Engineer: What is the starting design, and how does it sit? The target is the large ribosomal subunit protein bL9 from Elusimicrobiota.

Target sequence: MKVILRKDVKNLGMVGDIVEVKPGYGRNYLIPQGLAEVATEGAVKNWQLGAERRAKKIEAELKAAQAAASKLKDIVLTFTKSVNTEGVVFGSVNKADIYKALKELGHEIEKENIELNMPVKKLGETDVNIYFKPTVSAVIKVKIEPVVVEAK

Starting minibinder: MSEELKEILKKYNIYSAEQMRLLLYVAFVKILKGEKDAYEIAFKNKEDFEKFYRLARKYLLEQQ

Co-folded model of the target and the binder:
């Protein structure tokens, strides 16, 4: 008999799979346990229509995320930090600083999605990854420019 | 989880089982509709897509 899986079943398939099973297994275990339903023509059609609707929504969200990520292409966030005459940088650039700079440019990015393990302290450009969705991210550049502070 | 799967997940910034299920679901529907370019939803090439589809399904079913 053919059944539509309502849940993932180890060694049989994932939710939504249509599988052939022995009639006893289907009638006495899978169906009573709510793990599957009989794959009638109506049940299959109804499941497929729902799956197409959900997939279309997910794909639209991926496309929107791809468009948002493309707007970050080639962005360079420039920060100015004081340096002493020995080249020591005072301060750093953290996620909060990057968040604020992106927001001022009109990009609403959550702090959690700014992939930064440690605050940026080095002069010059550092690549920072911005996560949007699975398979969708963008790399921006964080640039630290020096202002030399001389004691007189 | 296999090293092949780990490499694909890292390459495409896929961090959780939930994210794997989401991509598998869209891929499954596109394959069911007979779309030839199903891999283009999120993958750079057909080889990466086919590895992901096979390995991620296997991994998720073993976690039951």
């Amino acid at each position: 008999m053919k059944v539509i899986l309502r849940k993932d079943v180890k060694n049989l398939g994932m939710v939504g799979d249509i599988v052939e099973v022995k009639p006893g297994y289907g009638r006495n275990y899978l169906i009573p346990q709510g793990l599957a339903e009989v794959a009638t023509e109506g049940a299959v059609k109804n499941w497929q229509l729902g799956a197409e609707r959900r997939a279309k929504k997910i794909e639209a969200e991926l496309k929107a995320a791809q468009a948002a990520a493309s707007k970050l292409k080639d962005i360079v966030l420039t920060f100015t930090k004081s340096v002493n005459t020995e080249g020591v940088v005072f301060g750093s650039v953290n996620k909060a600083d990057i968040y604020k700079a992106l927001k001022e440019l009109g990009h609403e990015i959550e702090k959690e999605n700014i992939e930064l393990n440690m605050p940026v302290k080095k002069l010059g450009e550092t690549d920072v990854n911005i996560y949007f969705k699975p398979t969708v991210s963008a790399v921006i550049k964080v640039k630290i420019e020096p202002v030399v502070v001389e004691a007189k | 989880m296999s090293e092949e799967l780990k490499e694909i997940l890292k390459k495409y910034n896929i961090y959780s089982a939930e994210q794997m299920r989401l991509l598998l679901y869209v891929a499954f529907v596109k394959i069911l509709k007979g779309e030839k370019d199903a891999y283009e939803i999120a993958f750079k090439n057909k080889e990466d897509f086919e590895k992901f589809y096979r390995l991620a399904r296997k991994y998720l079913l073993e976690q039951q």

Analyst: The binder's second helix lies against a target helix running through Ala51, Ala55 and Ile58. Its third helix covers the target's Met14 loop, while binder residues 12 to 15 meet target Tyr131 and Thr135. All structures and outcomes here are computed predictions, with no binding measured.

Engineer: The first trial takes binder leucine 61 to tryptophan. In the third helix, the leucine rests against target Asp8, Gly13 and Met14.

Analyst: This is expected to reduce affinity. No reliable binding pose emerges, perhaps because the large ring cannot fit against that loop.

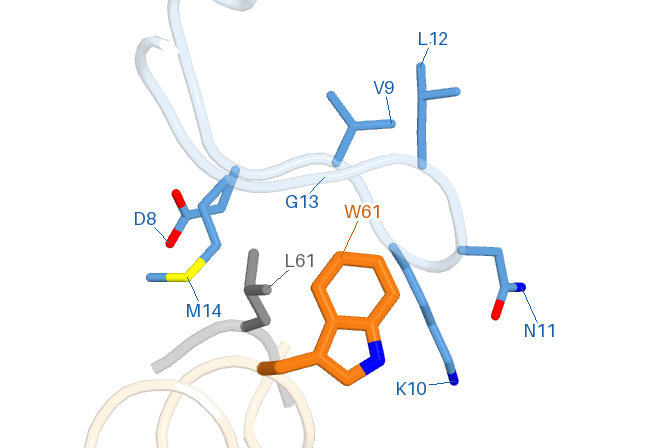
Leucine 61 to tryptophan near target Asp8, Gly13 and Met14, with the old side chain gray, the new one orange and target residues blue. These views use one predicted model apiece and draw its polar contacts as dashes; some don't hold up in repeat predictions, and the text doesn't count them.

Engineer: What about lysine 30 to serine? This second-helix lysine forms a salt bridge with target Glu59.

Analyst: Predicted affinity hardly moves. Serine only grazes Glu59, but binder Ile41 now contacts it, amid other small shifts. The salt bridge seems dispensable.

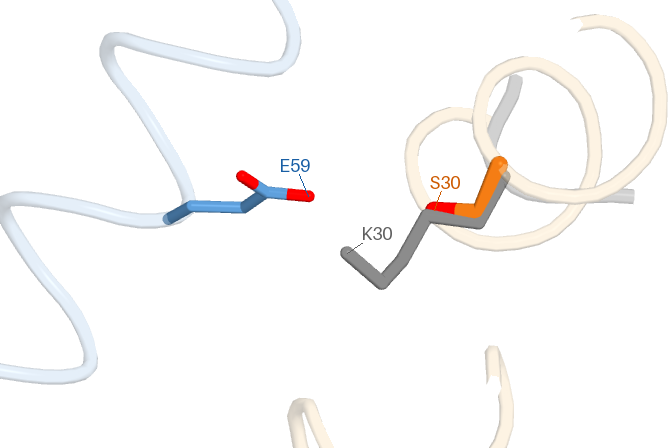
Lysine 30 to serine beside target Glu59.

Engineer: And isoleucine 14 to valine, in the loop lying against target Thr135?

Analyst: Affinity is expected to stay about level. Valine merely brushes target Pro134, while binder Leu23 picks up Thr135, possibly compensating.

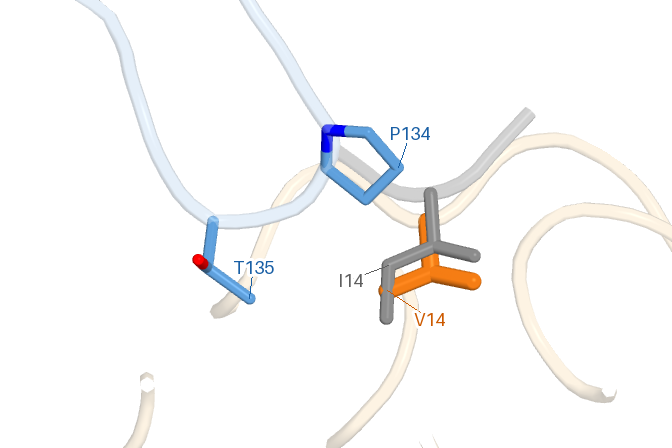
Isoleucine 14 to valine near target Pro134 and Thr135.

Engineer: Leucine 22, in the second helix, leans on target Ile58. How does phenylalanine fare there?

Analyst: The prediction is reduced affinity, with no dependable placement of the binder. A rigid ring may be too bulky between these helices.

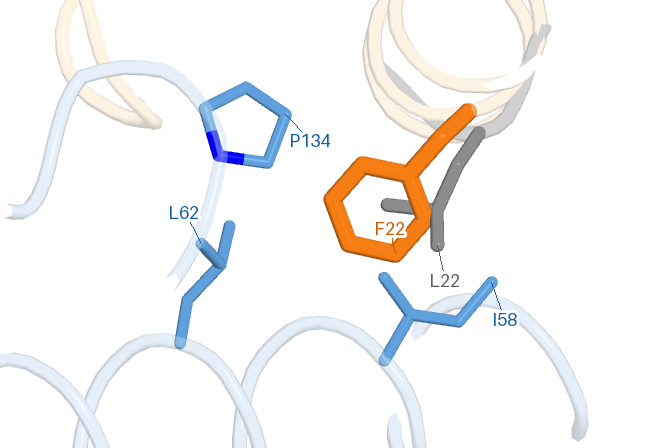
Leucine 22 to phenylalanine among target Ile58, Leu62 and Pro134.

Engineer: Next is tyrosine 12 to leucine, in the first helix. The tyrosine rests on target Thr135, and their backbones share a hydrogen bond.

Analyst: Expect lower affinity. The complex becomes uncertain in the model. Leucine could make the same backbone bond, so something about the tyrosine side chain probably matters.

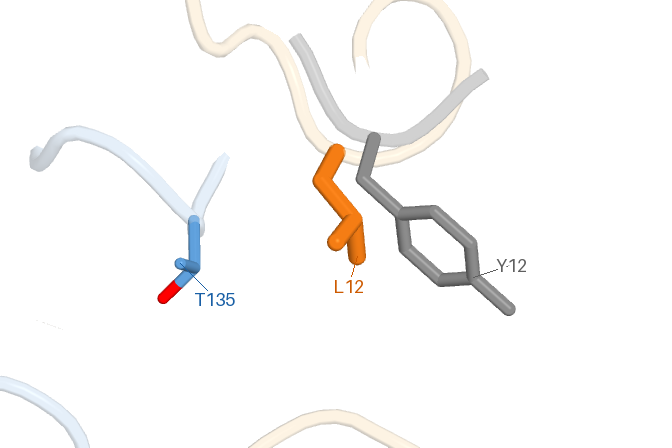
Tyrosine 12 to leucine beside target Thr135.

Engineer: Alanine 42 also touches target Thr135, from a loop. What does a mutation to leucine do?

Analyst: Little changes in predicted affinity. Leu42 makes a backbone hydrogen bond to Thr135 and binder Leu23 reaches that residue too, but binder Ile14 loses it and Val26 leaves target Ala55. These shifts may cancel.

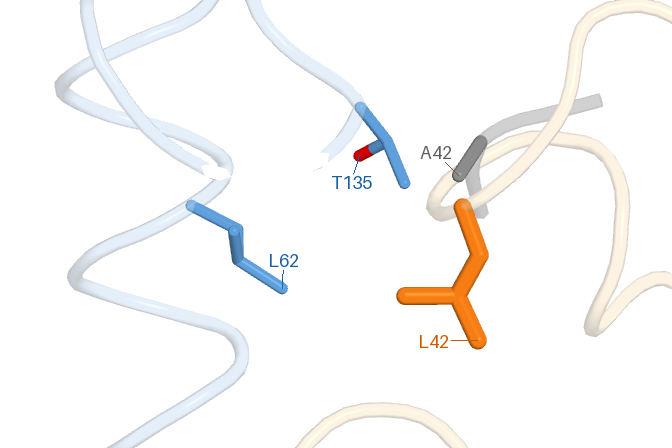
Alanine 42 to leucine near target Leu62 and Thr135.

Engineer: Back at the target's Asp8, Gly13 and Met14, what about leucine 61 to glutamine?

Analyst: That is expected to reduce affinity, and the binder finds no convincing pose. A polar amide is probably a poor substitute for leucine's nonpolar packing.

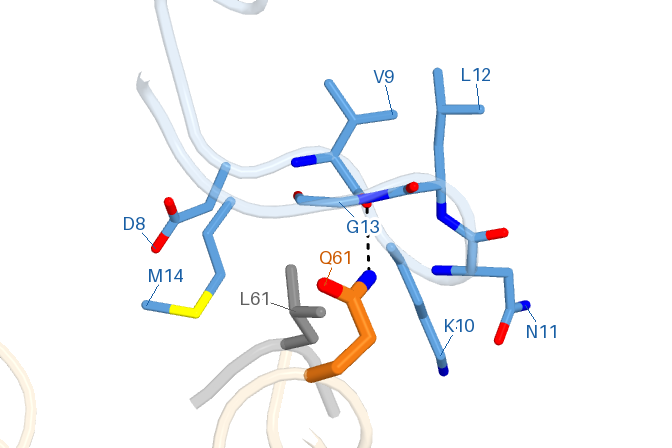
Leucine 61 to glutamine along the target stretch from Asp8 to Met14.

Engineer: Now glutamine 19 to tyrosine, in the second helix. The glutamine hydrogen-bonds to target Tyr131 and contacts Pro134.

Analyst: The expected affinity is much the same. Tyrosine stays against Pro134 and hydrogen-bonds to its backbone instead. That may offset losing the Tyr131 bond, along with binder Asn13's bond to target Ser137 and binder Tyr15's packing on Tyr131.

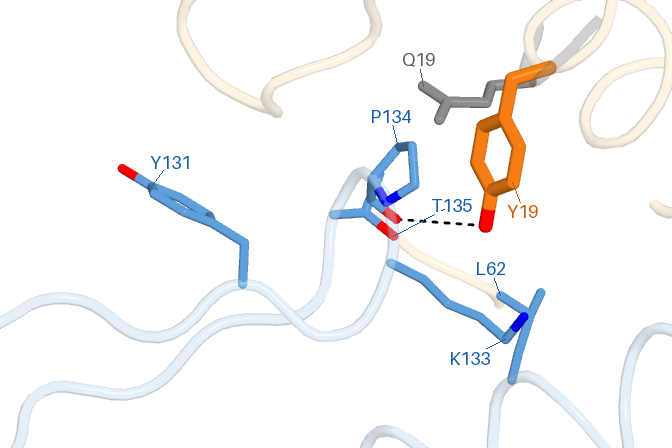
Glutamine 19 to tyrosine near target Tyr131, Pro134 and Thr135.

Engineer: Phenylalanine 28, on the same helix, only skims target Gly16, Asp17 and Trp47. What if it becomes tryptophan?

Analyst: No real change in affinity is predicted. The larger ring settles against Gly16 and Trp47, and binder Leu23 reaches target Thr135, but the added contact apparently counts for little.

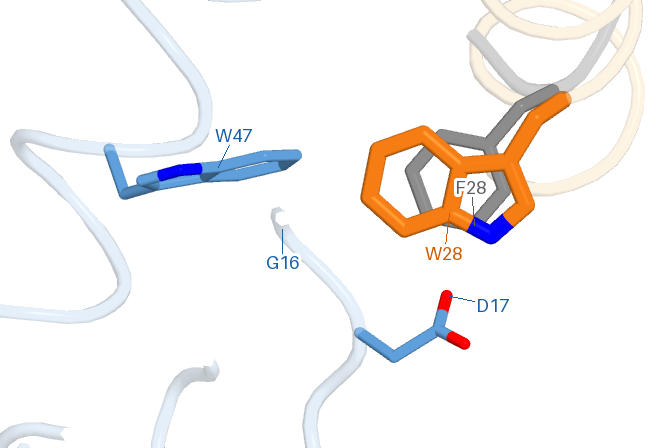
Phenylalanine 28 to tryptophan near target Gly16, Asp17 and Trp47.

Engineer: How about leucine 61 to alanine, again facing target Asp8, Gly13 and Met14?

Analyst: Affinity is expected to fall, with no trustworthy pose. Larger, polar and smaller replacements all lose ground, suggesting this site needs both leucine's size and its hydrophobicity.

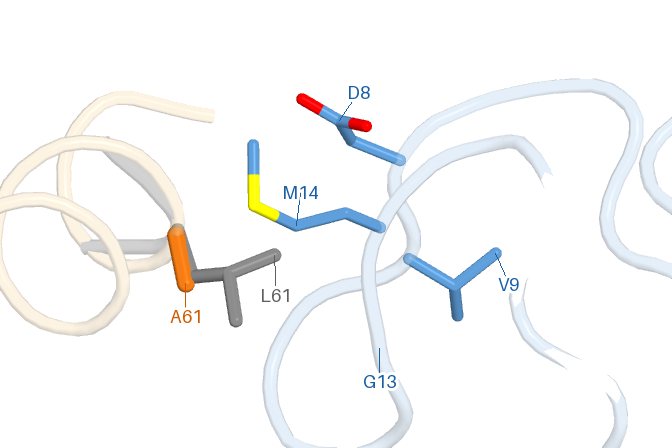
Leucine 61 to alanine, overlaid on the parent sequence's pose, near target Asp8, Val9, Gly13 and Met14.

Engineer: Take tyrosine 15 to arginine. This loop tyrosine hydrogen-bonds to target Glu115 and lies against Tyr131.

Analyst: The mutation is expected to enhance affinity, and it joins the parent sequence. Arginine forms a salt bridge with Glu115 while keeping the Tyr131 packing, and binder Asn13 gains a backbone hydrogen bond to Tyr131. A positive charge likely suits this pairing of acid and aromatic ring.

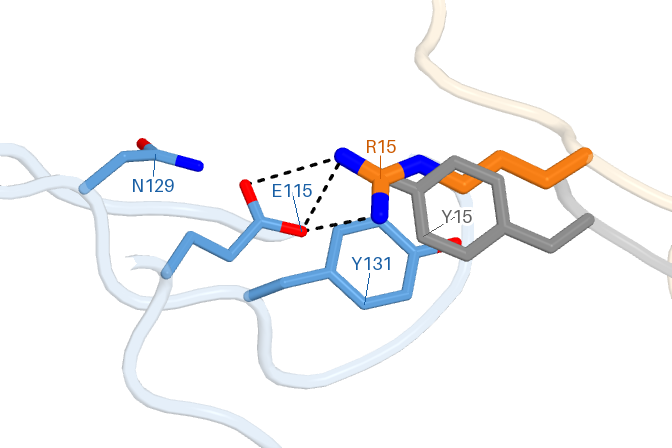
Tyrosine 15 to arginine near target Glu115, Asn129 and Tyr131.

Engineer: In that parent sequence, the terminal glutamine 64 touches target Lys10. What happens with tyrosine there?

Analyst: Predicted affinity drops. Tyrosine still touches Lys10, so the contacts do not explain the loss.

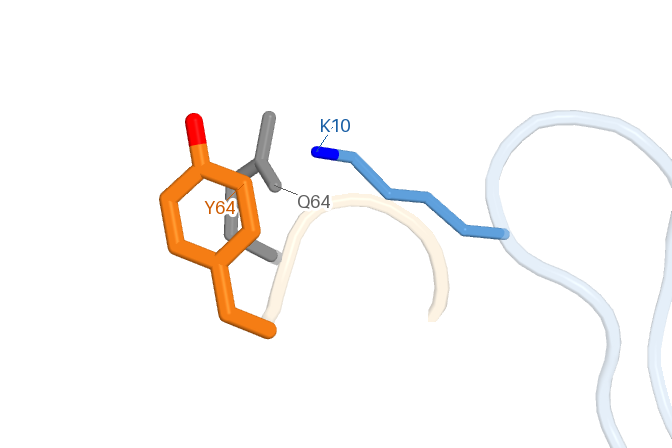
Glutamine 64 to tyrosine beside target Lys10.

Engineer: And glutamine 19 to isoleucine, at the residue that bonds to target Tyr131 and touches Pro134?

Analyst: A large reduction in affinity is expected, and the binder's position becomes unreliable. Glutamine and tyrosine both offer a side-chain hydrogen bond here. Isoleucine cannot, which may be the reason, though its branched shape could also fit poorly.

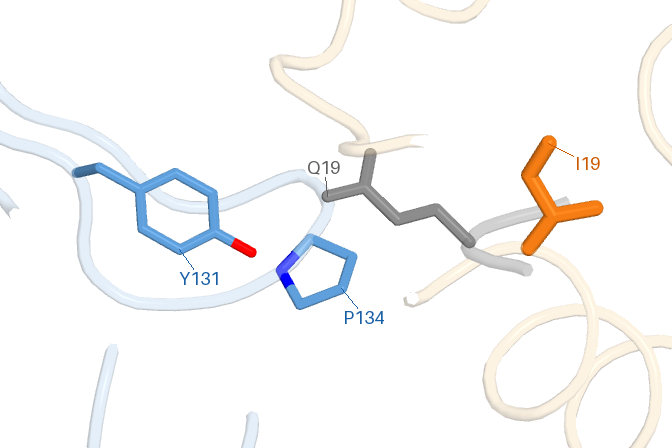
Glutamine 19 to isoleucine near target Tyr131 and Pro134.

Engineer: Leucine 24 meets target Met14 from the second helix. What does methionine do?

Analyst: It leaves predicted affinity essentially unchanged. Methionine keeps the Met14 contact, so either nonpolar chain seems to serve.

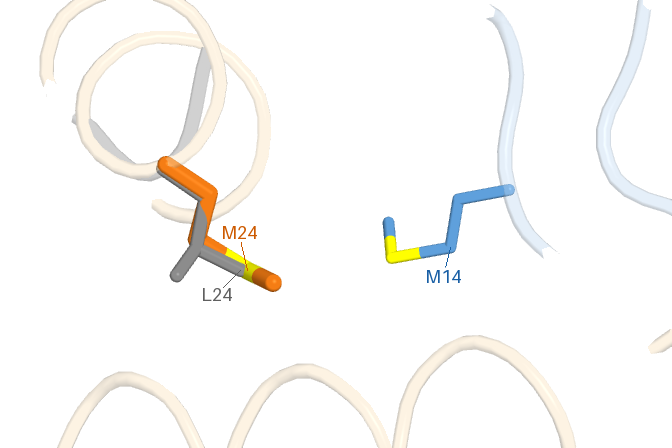
Leucine 24 to methionine beside target Met14.

Engineer: Consider tyrosine 12 to phenylalanine, where the tyrosine has its packing and backbone bond with target Thr135.

Analyst: This is expected to reduce affinity, although both interactions survive. Phenylalanine and leucine each lack the hydroxyl, which hints that it matters, but the contacts do not show how.

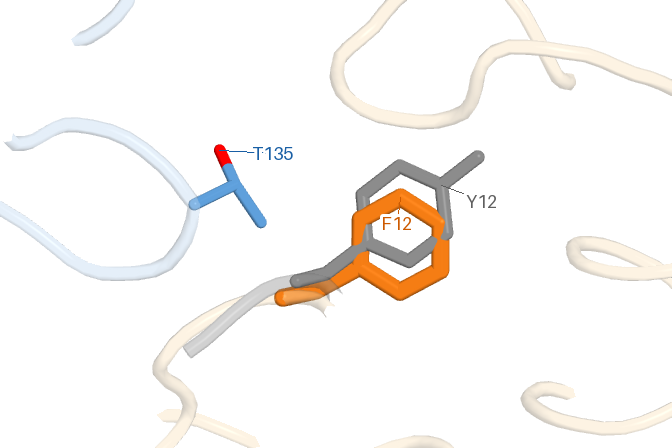
Tyrosine 12 to phenylalanine beside target Thr135.

Engineer: What about alanine 42 to glycine, in the loop touching target Thr135?

Analyst: Enhanced affinity is predicted, so the parent sequence now carries Gly42 alongside Arg15. Glycine makes only faint contact with target Gln66 and Thr135, which cannot account for the gain. Since leucine was tolerated, crowding is an unlikely explanation; glycine may instead allow a more favorable loop shape.

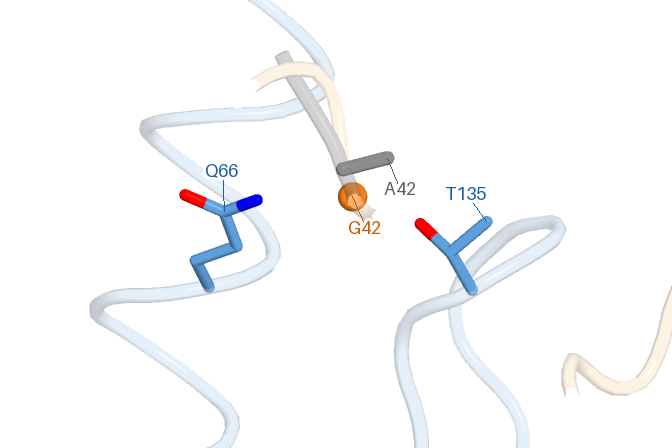
Alanine 42 to glycine near target Gln66 and Thr135.

Engineer: Then leucine 60 to phenylalanine? The leucine sits in the third helix against target Met14.

Analyst: Modelled affinity holds roughly steady. The ring also rests on Met14, so this position appears to have room for a larger hydrophobic group.

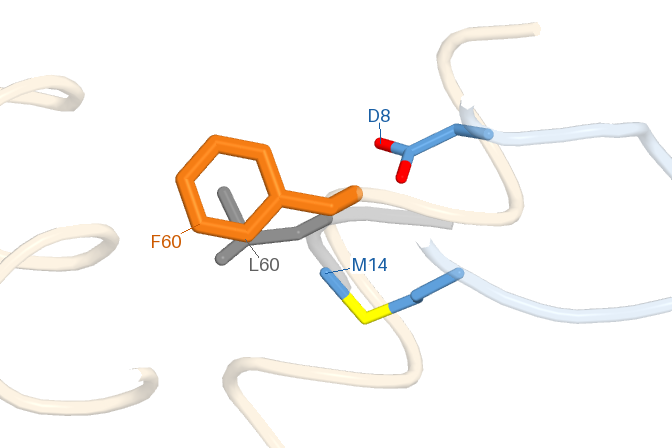
Leucine 60 to phenylalanine near target Asp8 and Met14.

Engineer: Phenylalanine 28 now lies against target Gly16. How does glutamine compare?

Analyst: No appreciable shift in affinity is expected. Glutamine hydrogen-bonds to target Asp17 and the backbone of Val15, and binder Leu61 gains contact with target Asp8. With both aromatic and polar residues tolerated, position 28 seems permissive.

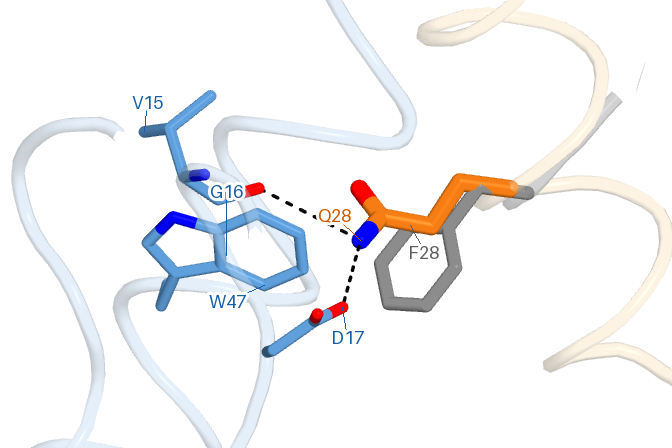
Phenylalanine 28 to glutamine near target Val15, Gly16, Asp17 and Trp47.

Engineer: And tyrosine 25 to glutamine? This second-helix tyrosine lies across target Ala51, Arg54 and Ala55.

Analyst: That is expected to enhance affinity, and it is kept. Glutamine contacts target Ile58 instead, binder Val26 gains contact with Ala55, and binder Phe28 leaves Gly16. Removing the ring may let the helices settle together better.

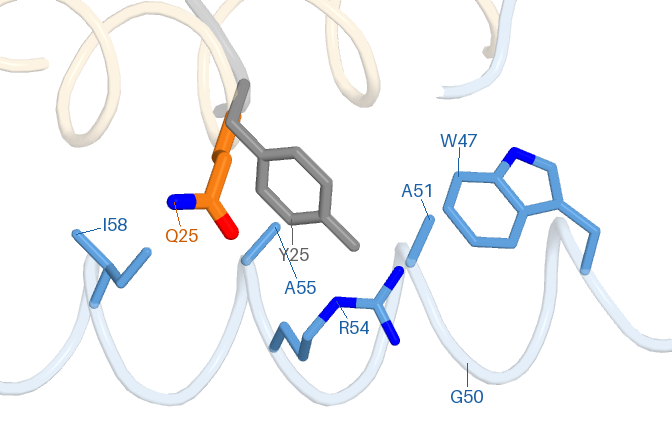
Tyrosine 25 to glutamine near target Ala51, Arg54, Ala55 and Ile58.

Engineer: Which design comes out best overall?

Analyst: The one combining tyrosine 15 to arginine, alanine 42 to glycine and tyrosine 25 to glutamine. Its predicted affinity is far better than the starting design's, and its interface is modelled with confidence.

Final sequence: MSEELKEILKKYNIRSAEQMRLLLQVAFVKILKGEKDAYEIGFKNKEDFEKFYRLARKYLLEQQ

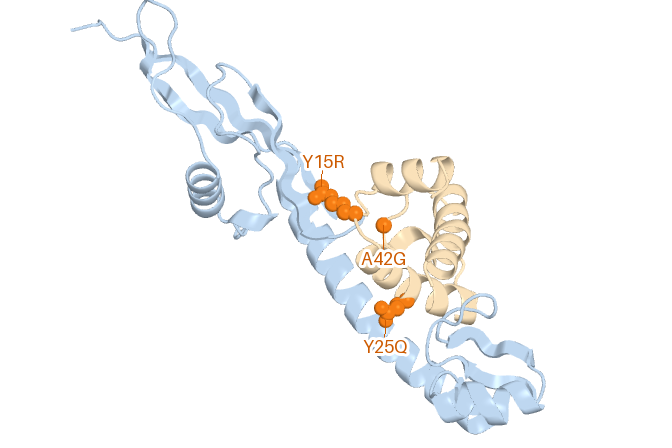
The final complex, with the target pale blue, the binder pale orange and side chains that differ from the start as orange spheres.

Engineer: So what does this target want from a binder?

Analyst: Around target Glu115, Tyr131, Pro134 and Thr135, the predictions favor binder Arg15, Tyr12 and a hydrogen-bonding side chain at 19, with glycine at loop position 42. Along the target helix, they favor Leu22 and Gln25 against Ile58. At the target's Met14 loop, they favor Leu61, supported by nonpolar residues at 24 and 60. Binder positions 14, 28 and 30 tolerate the changes tried.

The predictions argue against resizing Leu61 or making it polar, and against phenylalanine at 22, isoleucine at 19, tyrosine at 64, or leucine or phenylalanine at 12. None of the mutations to a larger aromatic side chain improves predicted affinity.